Q: The target is an AIG2-like family protein from Pirellulaceae: MPPKTQEIRHFFVYGTLCRGQCRANLWPARPLRITPAWTTGQLYGRADYPAMRPGTDRVNGECWEFDAAEMPLVIRTLDEIEGTNQPGERNLYDRVVTQVRLLEGSETLIPAFGYHYATDPLADGFHRIVPIGAESGVRWPGHSNQ

The starting design is a 72-residue minibinder: MKKVKFLSEEEAQKEIEKALKKGMSVGKFKEYVKELLFAASPDASPEEKYRQLNEIEVEYIKARREYKAAQQ

Predicted structure:
């Protein structure tokens, strides 16, 4: 039985579902609020989308909040997009609960659903995105302009 | 070098239609089309292939929603 989530109504996203990214218009409901945010993890990049694993790096992204009534639809839709809990299939990503901090100075931790890559990203052609110096964390897309 | 579309819009639509009839998940569809794109266009950069993959995947997600709605 999963831990009680206290009616989680937030998603942390860090890739193609972020504003301005190619899947941003695929959300199935209008959010109440979108706030820049971060969580801890290890971020990996590939040209098409990122992957995250457990870790201690600061991973920057967005916190999307929804009305509780919309949450079943949003969970089902994102699970479908992320390849999570689909009948007869191994997960591509696992939905987890992660603690999120808003970049707007809040010290309050917000529990949010997030998606961790289910297997080894390096084996699937991703590369680790490591922090650069004392900057404010890692993010995707890393700007690739070689 | 030449810029080559690895699947035409017509070819991509045919793959989408086949996958809808099979009830293929988004994840499975993505892996299948990735293999097609990488096999079909060895001269194109990985970045170009991934860009088209993303476009086709987005279209598949939209098509799945429409397909499910039409079955009401």
């Amino acid at each position: 039985m999963p831990p009680k989530t206290q009616e989680i109504r937030h998603f942390f996203v860090y890739g193609t579902l972020c504003r301005g990214q190619c899947r941003a218009n695929l959300w199935p409901a209008r959010p109440l609020r979108i706030t820049p945010a971060w969580t801890t993890g290890q971020l990996y990049g590939r040209a098409d989308y990122p992957a995250m694993r457990p870790g201690t790096d600061r991973v920057n992204g967005e916190c999307w909040e929804f009305d509780a009534a919309e949450m079943p639809l949003v969970i089902r839709t994102l699970d479908e997009i992320e390849g999570t809990n689909q009948p007869g299939e191994r997960n591509l990503y696992d939905r987890v609960v992660t603690q999120v901090r808003l970049l707007e100075g809040s010290e309050t931790l917000i529990p949010a659903f997030g998606y961790h890559y289910a297997t080894d990203p390096l084996a699937d052609g991703f590369h680790r995105i490591v922090p650069i110096g004392a900057e404010s964390g890692v993010r995707w897309p890393g700007h690739s302009n070689q | 070098m030449k810029k080559v579309k690895f699947l035409s819009e017509e070819e991509a639509q045919k793959e989408i239609e086949k996958a809808l009839k099979k009830g293929m998940s988004v994840g499975k569809f993505k892996e299948y089309v990735k293999e097609l794109l990488f096999a079909a266009s060895p001269d194109a950069s990985p970045e170009e292939k991934y860009r088209q993959l993303n476009e086709i995947e987005v279209e598949y997600i939209k098509a799945r929603r429409e397909y499910k709605a039409a079955q009401q």

Where do they meet?

A: The binder's third helix, helped by its second, lies across nonpolar target residues L26 and I81 and charged ones including R23, D48 and E80. All structures and binding outcomes here are predictions, not assay measurements. The starting design is the first baseline.

Q: Binder K28 touches target E89, V58 touches target L26, and N54 hydrogen-bonds to target R23 and the D48 backbone. Could K28Q, N54L and V58I weaken the interaction?

A: Unlikely; predicted binding stays similar, so the baseline stands. L54 loses those bonds but reaches target H143, I58 shifts to target C22 and R23, and binder K30 gains a hydrogen bond to target Y49. Gains and losses may cancel.

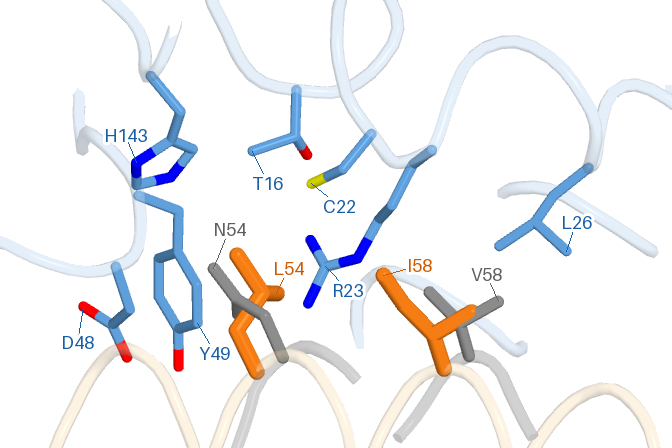
N54L and V58I near target C22, R23 and D48, with old side chains gray, new ones orange and target residues blue. In every panel, a dashed line is a polar contact in that particular model; some don't hold up in repeat predictions, and the text doesn't count them.

Q: Binder I61 rests against target L26 and I81, R65 bonds to the L26 backbone, and K68 pairs with target E80. Tell me whether I61V, R65K and K68F affect binding.

A: They seem to: predicted binding weakens. The smaller V61 loses target I81, K65 only grazes the target, and F68 finds no lasting partner. Each loss could contribute.

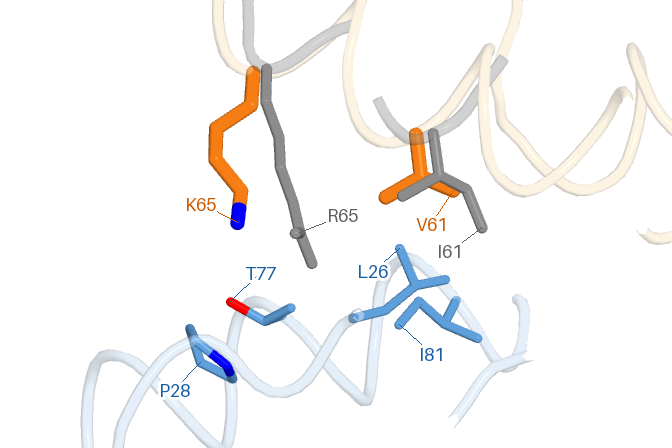
R65K and I61V near target L26 and I81.

Q: How does N54E, V58M and I61F stack up against the baseline? Binder N54 bonds to target R23 and D48; the other two touch target L26.

A: Behind it, with no reliable binding mode predicted. Glutamate beside target D48 may be repelled, and the larger side chains may crowd the surface.

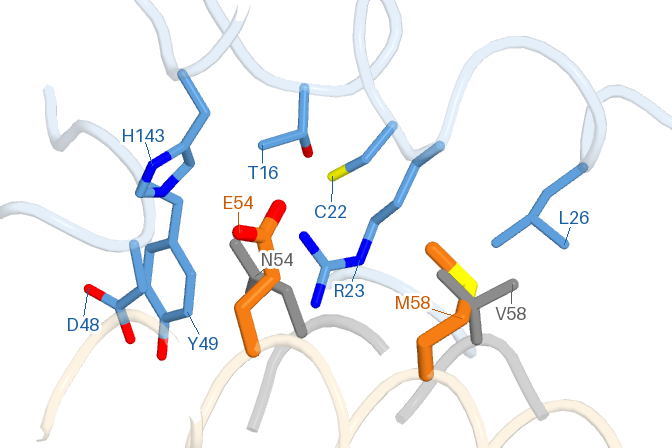
N54E and V58M near target R23, L26 and D48.

Q: Binder K34 sits near the similarly charged target R46, and Y50 lies against target R46, A47 and D48. Could K34A and Y50L weaken the interaction?

A: Yes, they likely weaken it. A34 removes the repulsion, but L50 no longer reaches R46, and binder N54 loses its backbone bond to D48. The broad tyrosine ring probably covers this patch better.

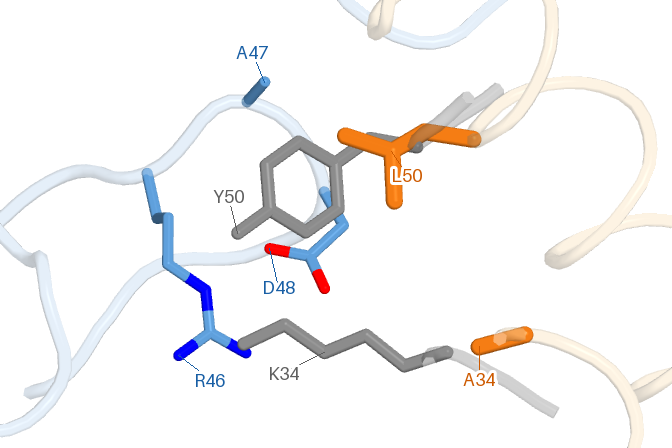
Y50L and K34A near target R46, A47 and D48.

Q: Binder L53 grazes target D48, V58 touches target L26, and R64 forms a salt bridge with target E80. Do L53R, V58E and R64K affect binding?

A: They seem to: predicted binding weakens sharply, and the binder's placement is uncertain. Putting a charge against nonpolar L26 is one plausible cost.

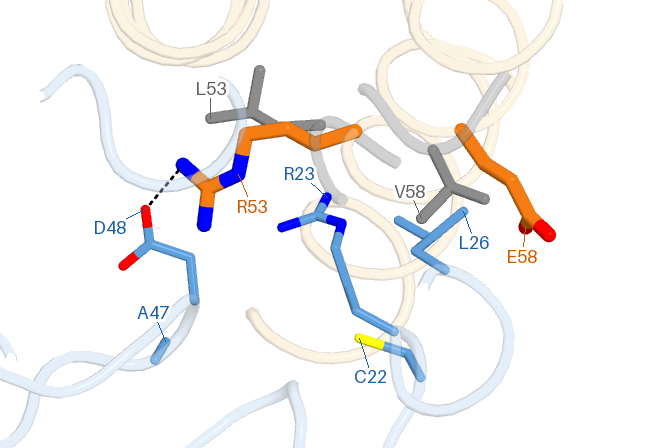
V58E and L53R near target L26 and D48.

Q: How does E47H, E57W and I61N compare? Binder E47 brushes target A47, E57 pairs with target R23, and I61 touches target L26 and I81.

A: Far behind in the prediction, without a dependable complex. Polar asparagine may suit the greasy L26 and I81 poorly, and tryptophan cannot keep the salt bridge.

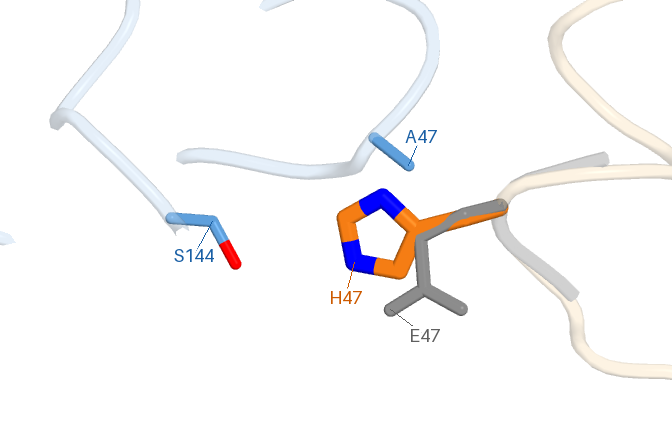
E47H near target A47, overlaid on the baseline's pose.

Q: Binder N54 and E57 both engage target R23, while I61 meets target L26 and I81. Could N54W, E57Y and I61M weaken the interaction?

A: Yes, likely by a lot; the model settles on no trustworthy arrangement. Two large rings may overcrowd R23.

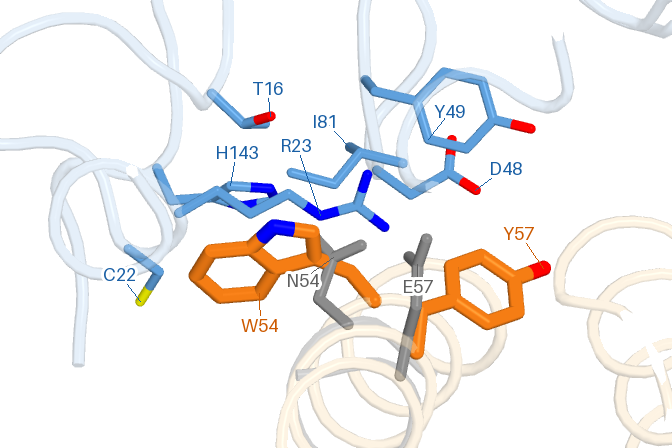
N54W and E57Y near target R23 and D48.

Q: Binder K30 is near the positive target R23, E47 brushes target A47, and R65 bonds to target L26. Tell me whether K30W, E47Y and R65Y affect binding.

A: They seem to: predicted binding falls steeply. With no credible placement, contacts cannot show which ring is responsible.

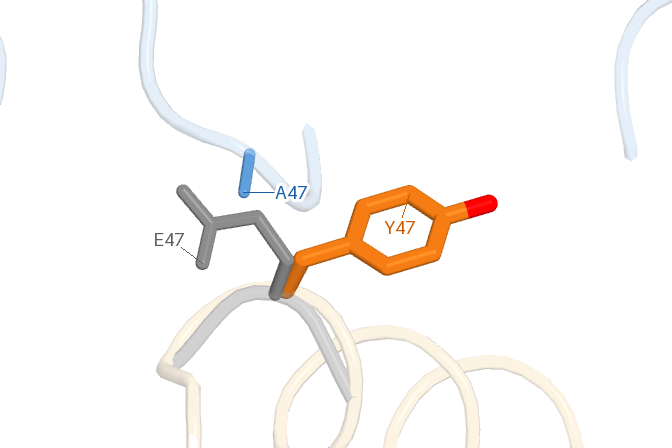
E47Y near target A47, overlaid on the baseline's pose.

Q: Binder E47, E57 and R65 meet target A47, R23 and L26, respectively. How does E47L, E57Q and R65H stack up?

A: Behind the baseline, as predicted, and its docking is unresolved. Glutamine gives up the charge pairing with R23, but that cost cannot be separated from the others.

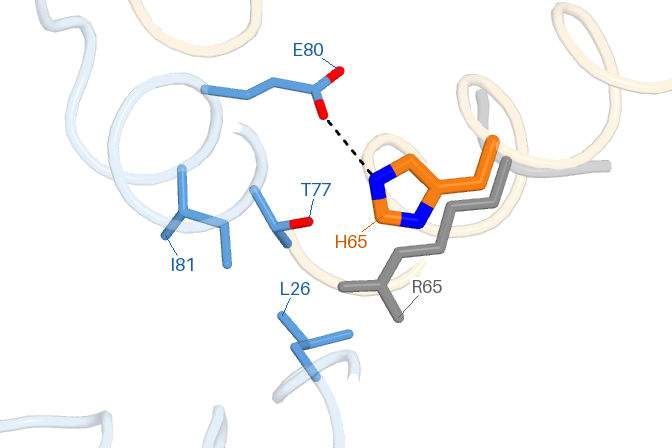
R65H near target L26, E80 and I81.

Q: Binder S25 hydrogen-bonds to target E89, and K34 is near target R46. Could S25F and K34E weaken the interaction?

A: Yes, probably severely, with no convincing complex. Glutamate should suit R46, so suspicion falls on replacing the small loop hydroxyl with a bulky ring, though neither change appears alone.

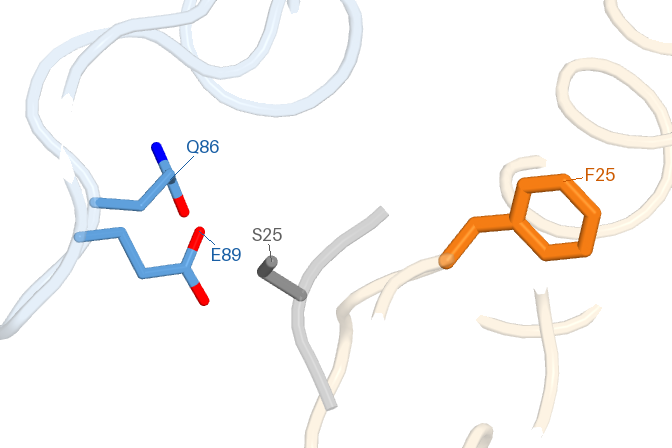
S25F near target Q86 and E89, overlaid on the baseline's pose.

Q: Binder E57 pairs with target R23, while E59 has no lasting target partner. Do E57H and E59R affect binding?

A: They seem to: predicted binding improves, making this the baseline. H57 hydrogen-bonds to R23, so a salt bridge appears dispensable there. R59 stays off the target. Binder K30 leaves R23 and bonds to target Y49, perhaps easing repulsion, although that bond also appeared in the N54L variant without a net gain.

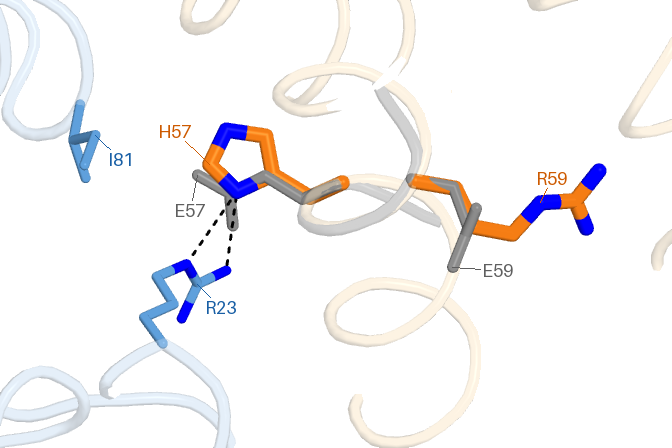
E57H and E59R, with target R23 and I81.

Q: Binder Y50 covers target R46 and D48, while K62 and R65 touch target L26. How does Y50E, K62Y and R65Q compare?

A: It is predicted far behind, with no reliable fit. Glutamate removes the ring and brings negative charge near D48, a plausible penalty.

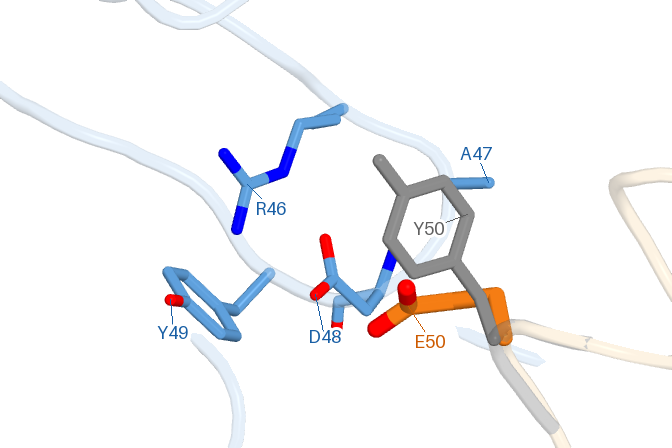
Y50E near target R46 and D48, overlaid on the baseline's pose.

Q: Binder K28 touches target E89, while V58 and R65 meet target L26. Could K28Y, V58I and R65K weaken the interaction?

A: Yes, a large drop is expected. I58 moves to target C22 and R23, and binder V26 gains target I81, but Y28 only skims E89 and K65 has no stable contact. Those losses probably dominate.

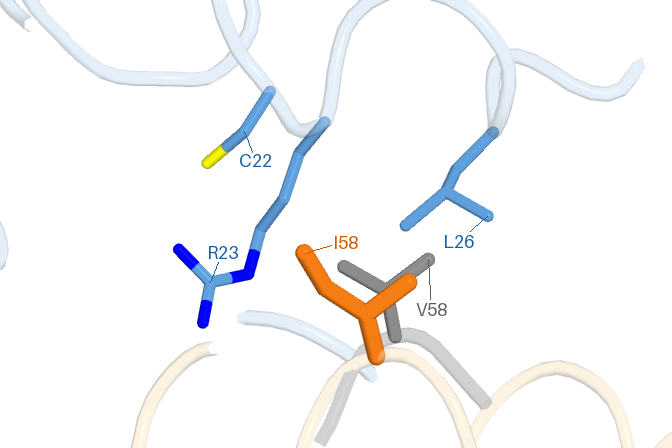
V58I near target C22, R23 and L26.

Q: Binder V58 and R65 meet target L26, and R64 pairs with target E80. Tell me whether V58I, R64H and R65F affect binding.

A: They seem to: predicted binding improves greatly, and this becomes the baseline. F65 lies against target T77, E80 and I81, H64 hydrogen-bonds to E80, and I58 meets target C22 and R23. Binder I61 regains contact with I81, while N54 loses its backbone bond to target D48. Burying the target helix's surface under a ring may drive the gain, but no variant isolates it. I58 has also featured in level and much poorer variants.

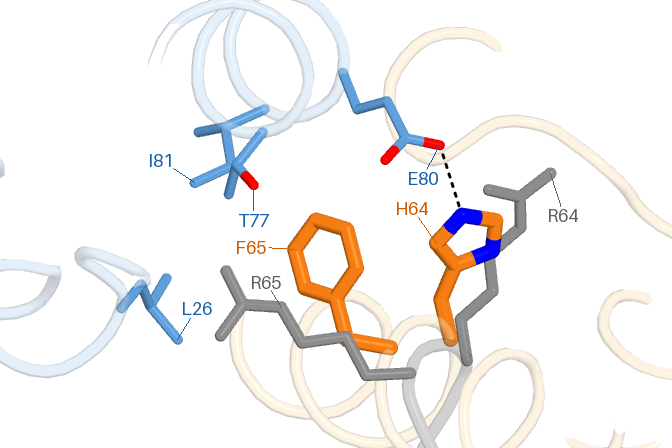
R65F and R64H near target T77, E80 and I81.

Q: Binder K28 touches target E89, H57 bonds to target R23, and F65 covers target T77, E80 and I81. How does K28N, H57W and F65Y stack up?

A: Far behind, with no clear binding mode predicted. Tryptophan at 57 and tyrosine at 65 each appeared in earlier poor variants, so excess bulk or a buried hydroxyl may be responsible.

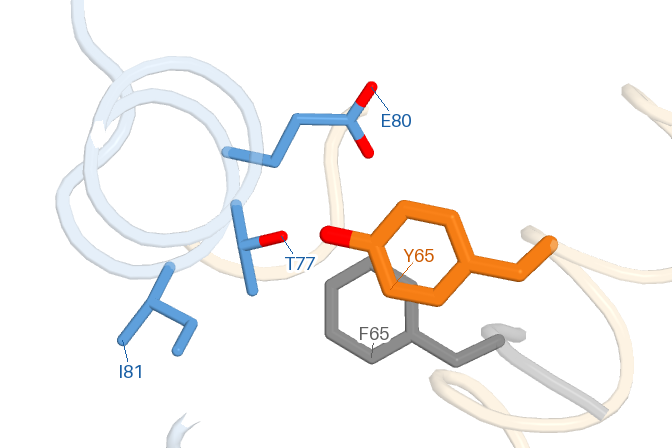
F65Y near target T77, E80 and I81.

Q: Binder L7 has no steady target contact, V26 touches target E80 and I81, and E47 touches target A47. Could L7I, V26I and E47D weaken the interaction?

A: Unlikely; they should strengthen it, and all are kept. The partners are unchanged, so contacts do not explain the gain, though isoleucine at 26 might fill its space more snugly.

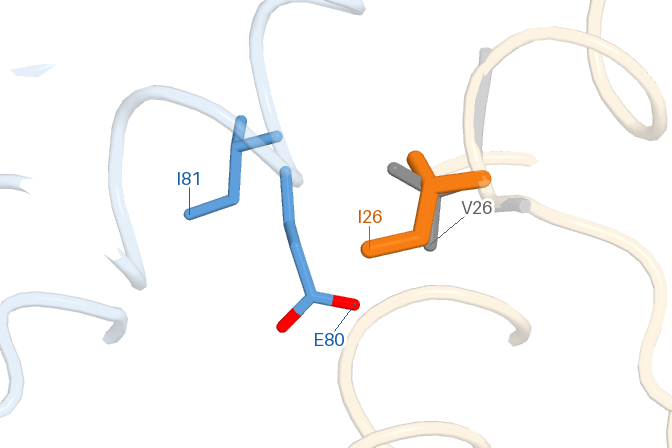
V26I near target E80 and I81.

Q: Which design is best overall?

A: That last variant, carrying L7I, V26I, E47D, E57H, V58I, E59R, R64H and R65F. It has a confidently modelled interface and is predicted to bind far better than the start: MKKVKFISEEEAQKEIEKALKKGMSIGKFKEYVKELLFAASPDASPDEKYRQLNEIHIRYIKAHFEYKAAQQ

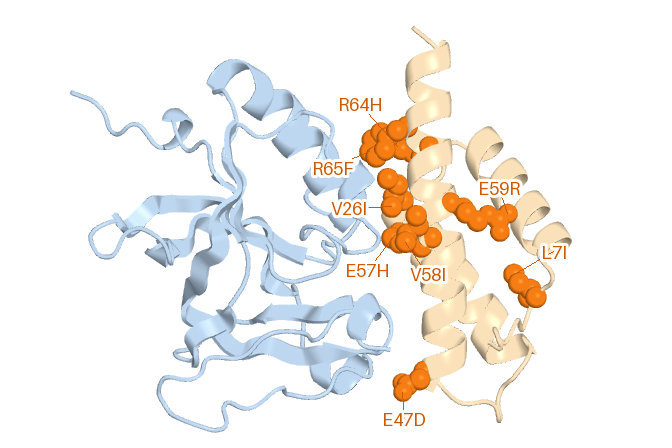
The final complex, with the target pale blue, the binder pale orange and changed side chains as orange spheres.

Q: What does this target want from a binder?

A: The predictions favor nonpolar cover for target L26, T77 and I81, supplied by binder I26, I61 and F65, with I58 against target C22 and R23. Around this, they favor modestly sized hydrogen-bonding groups: binder N54 and H57 for target R23, H64 for target E80, and S25 for target E89. Binder Y50 provides a broad ring over target R46 and D48, and K68 a positive partner for E80.

They disfavor variants with large rings at binder 25, 54 or 57, glutamate at 50, 54 or 58, lysine or tyrosine at 65, or a replacement for isoleucine at 61. Since changes always came in groups, each of these preferences is an inference.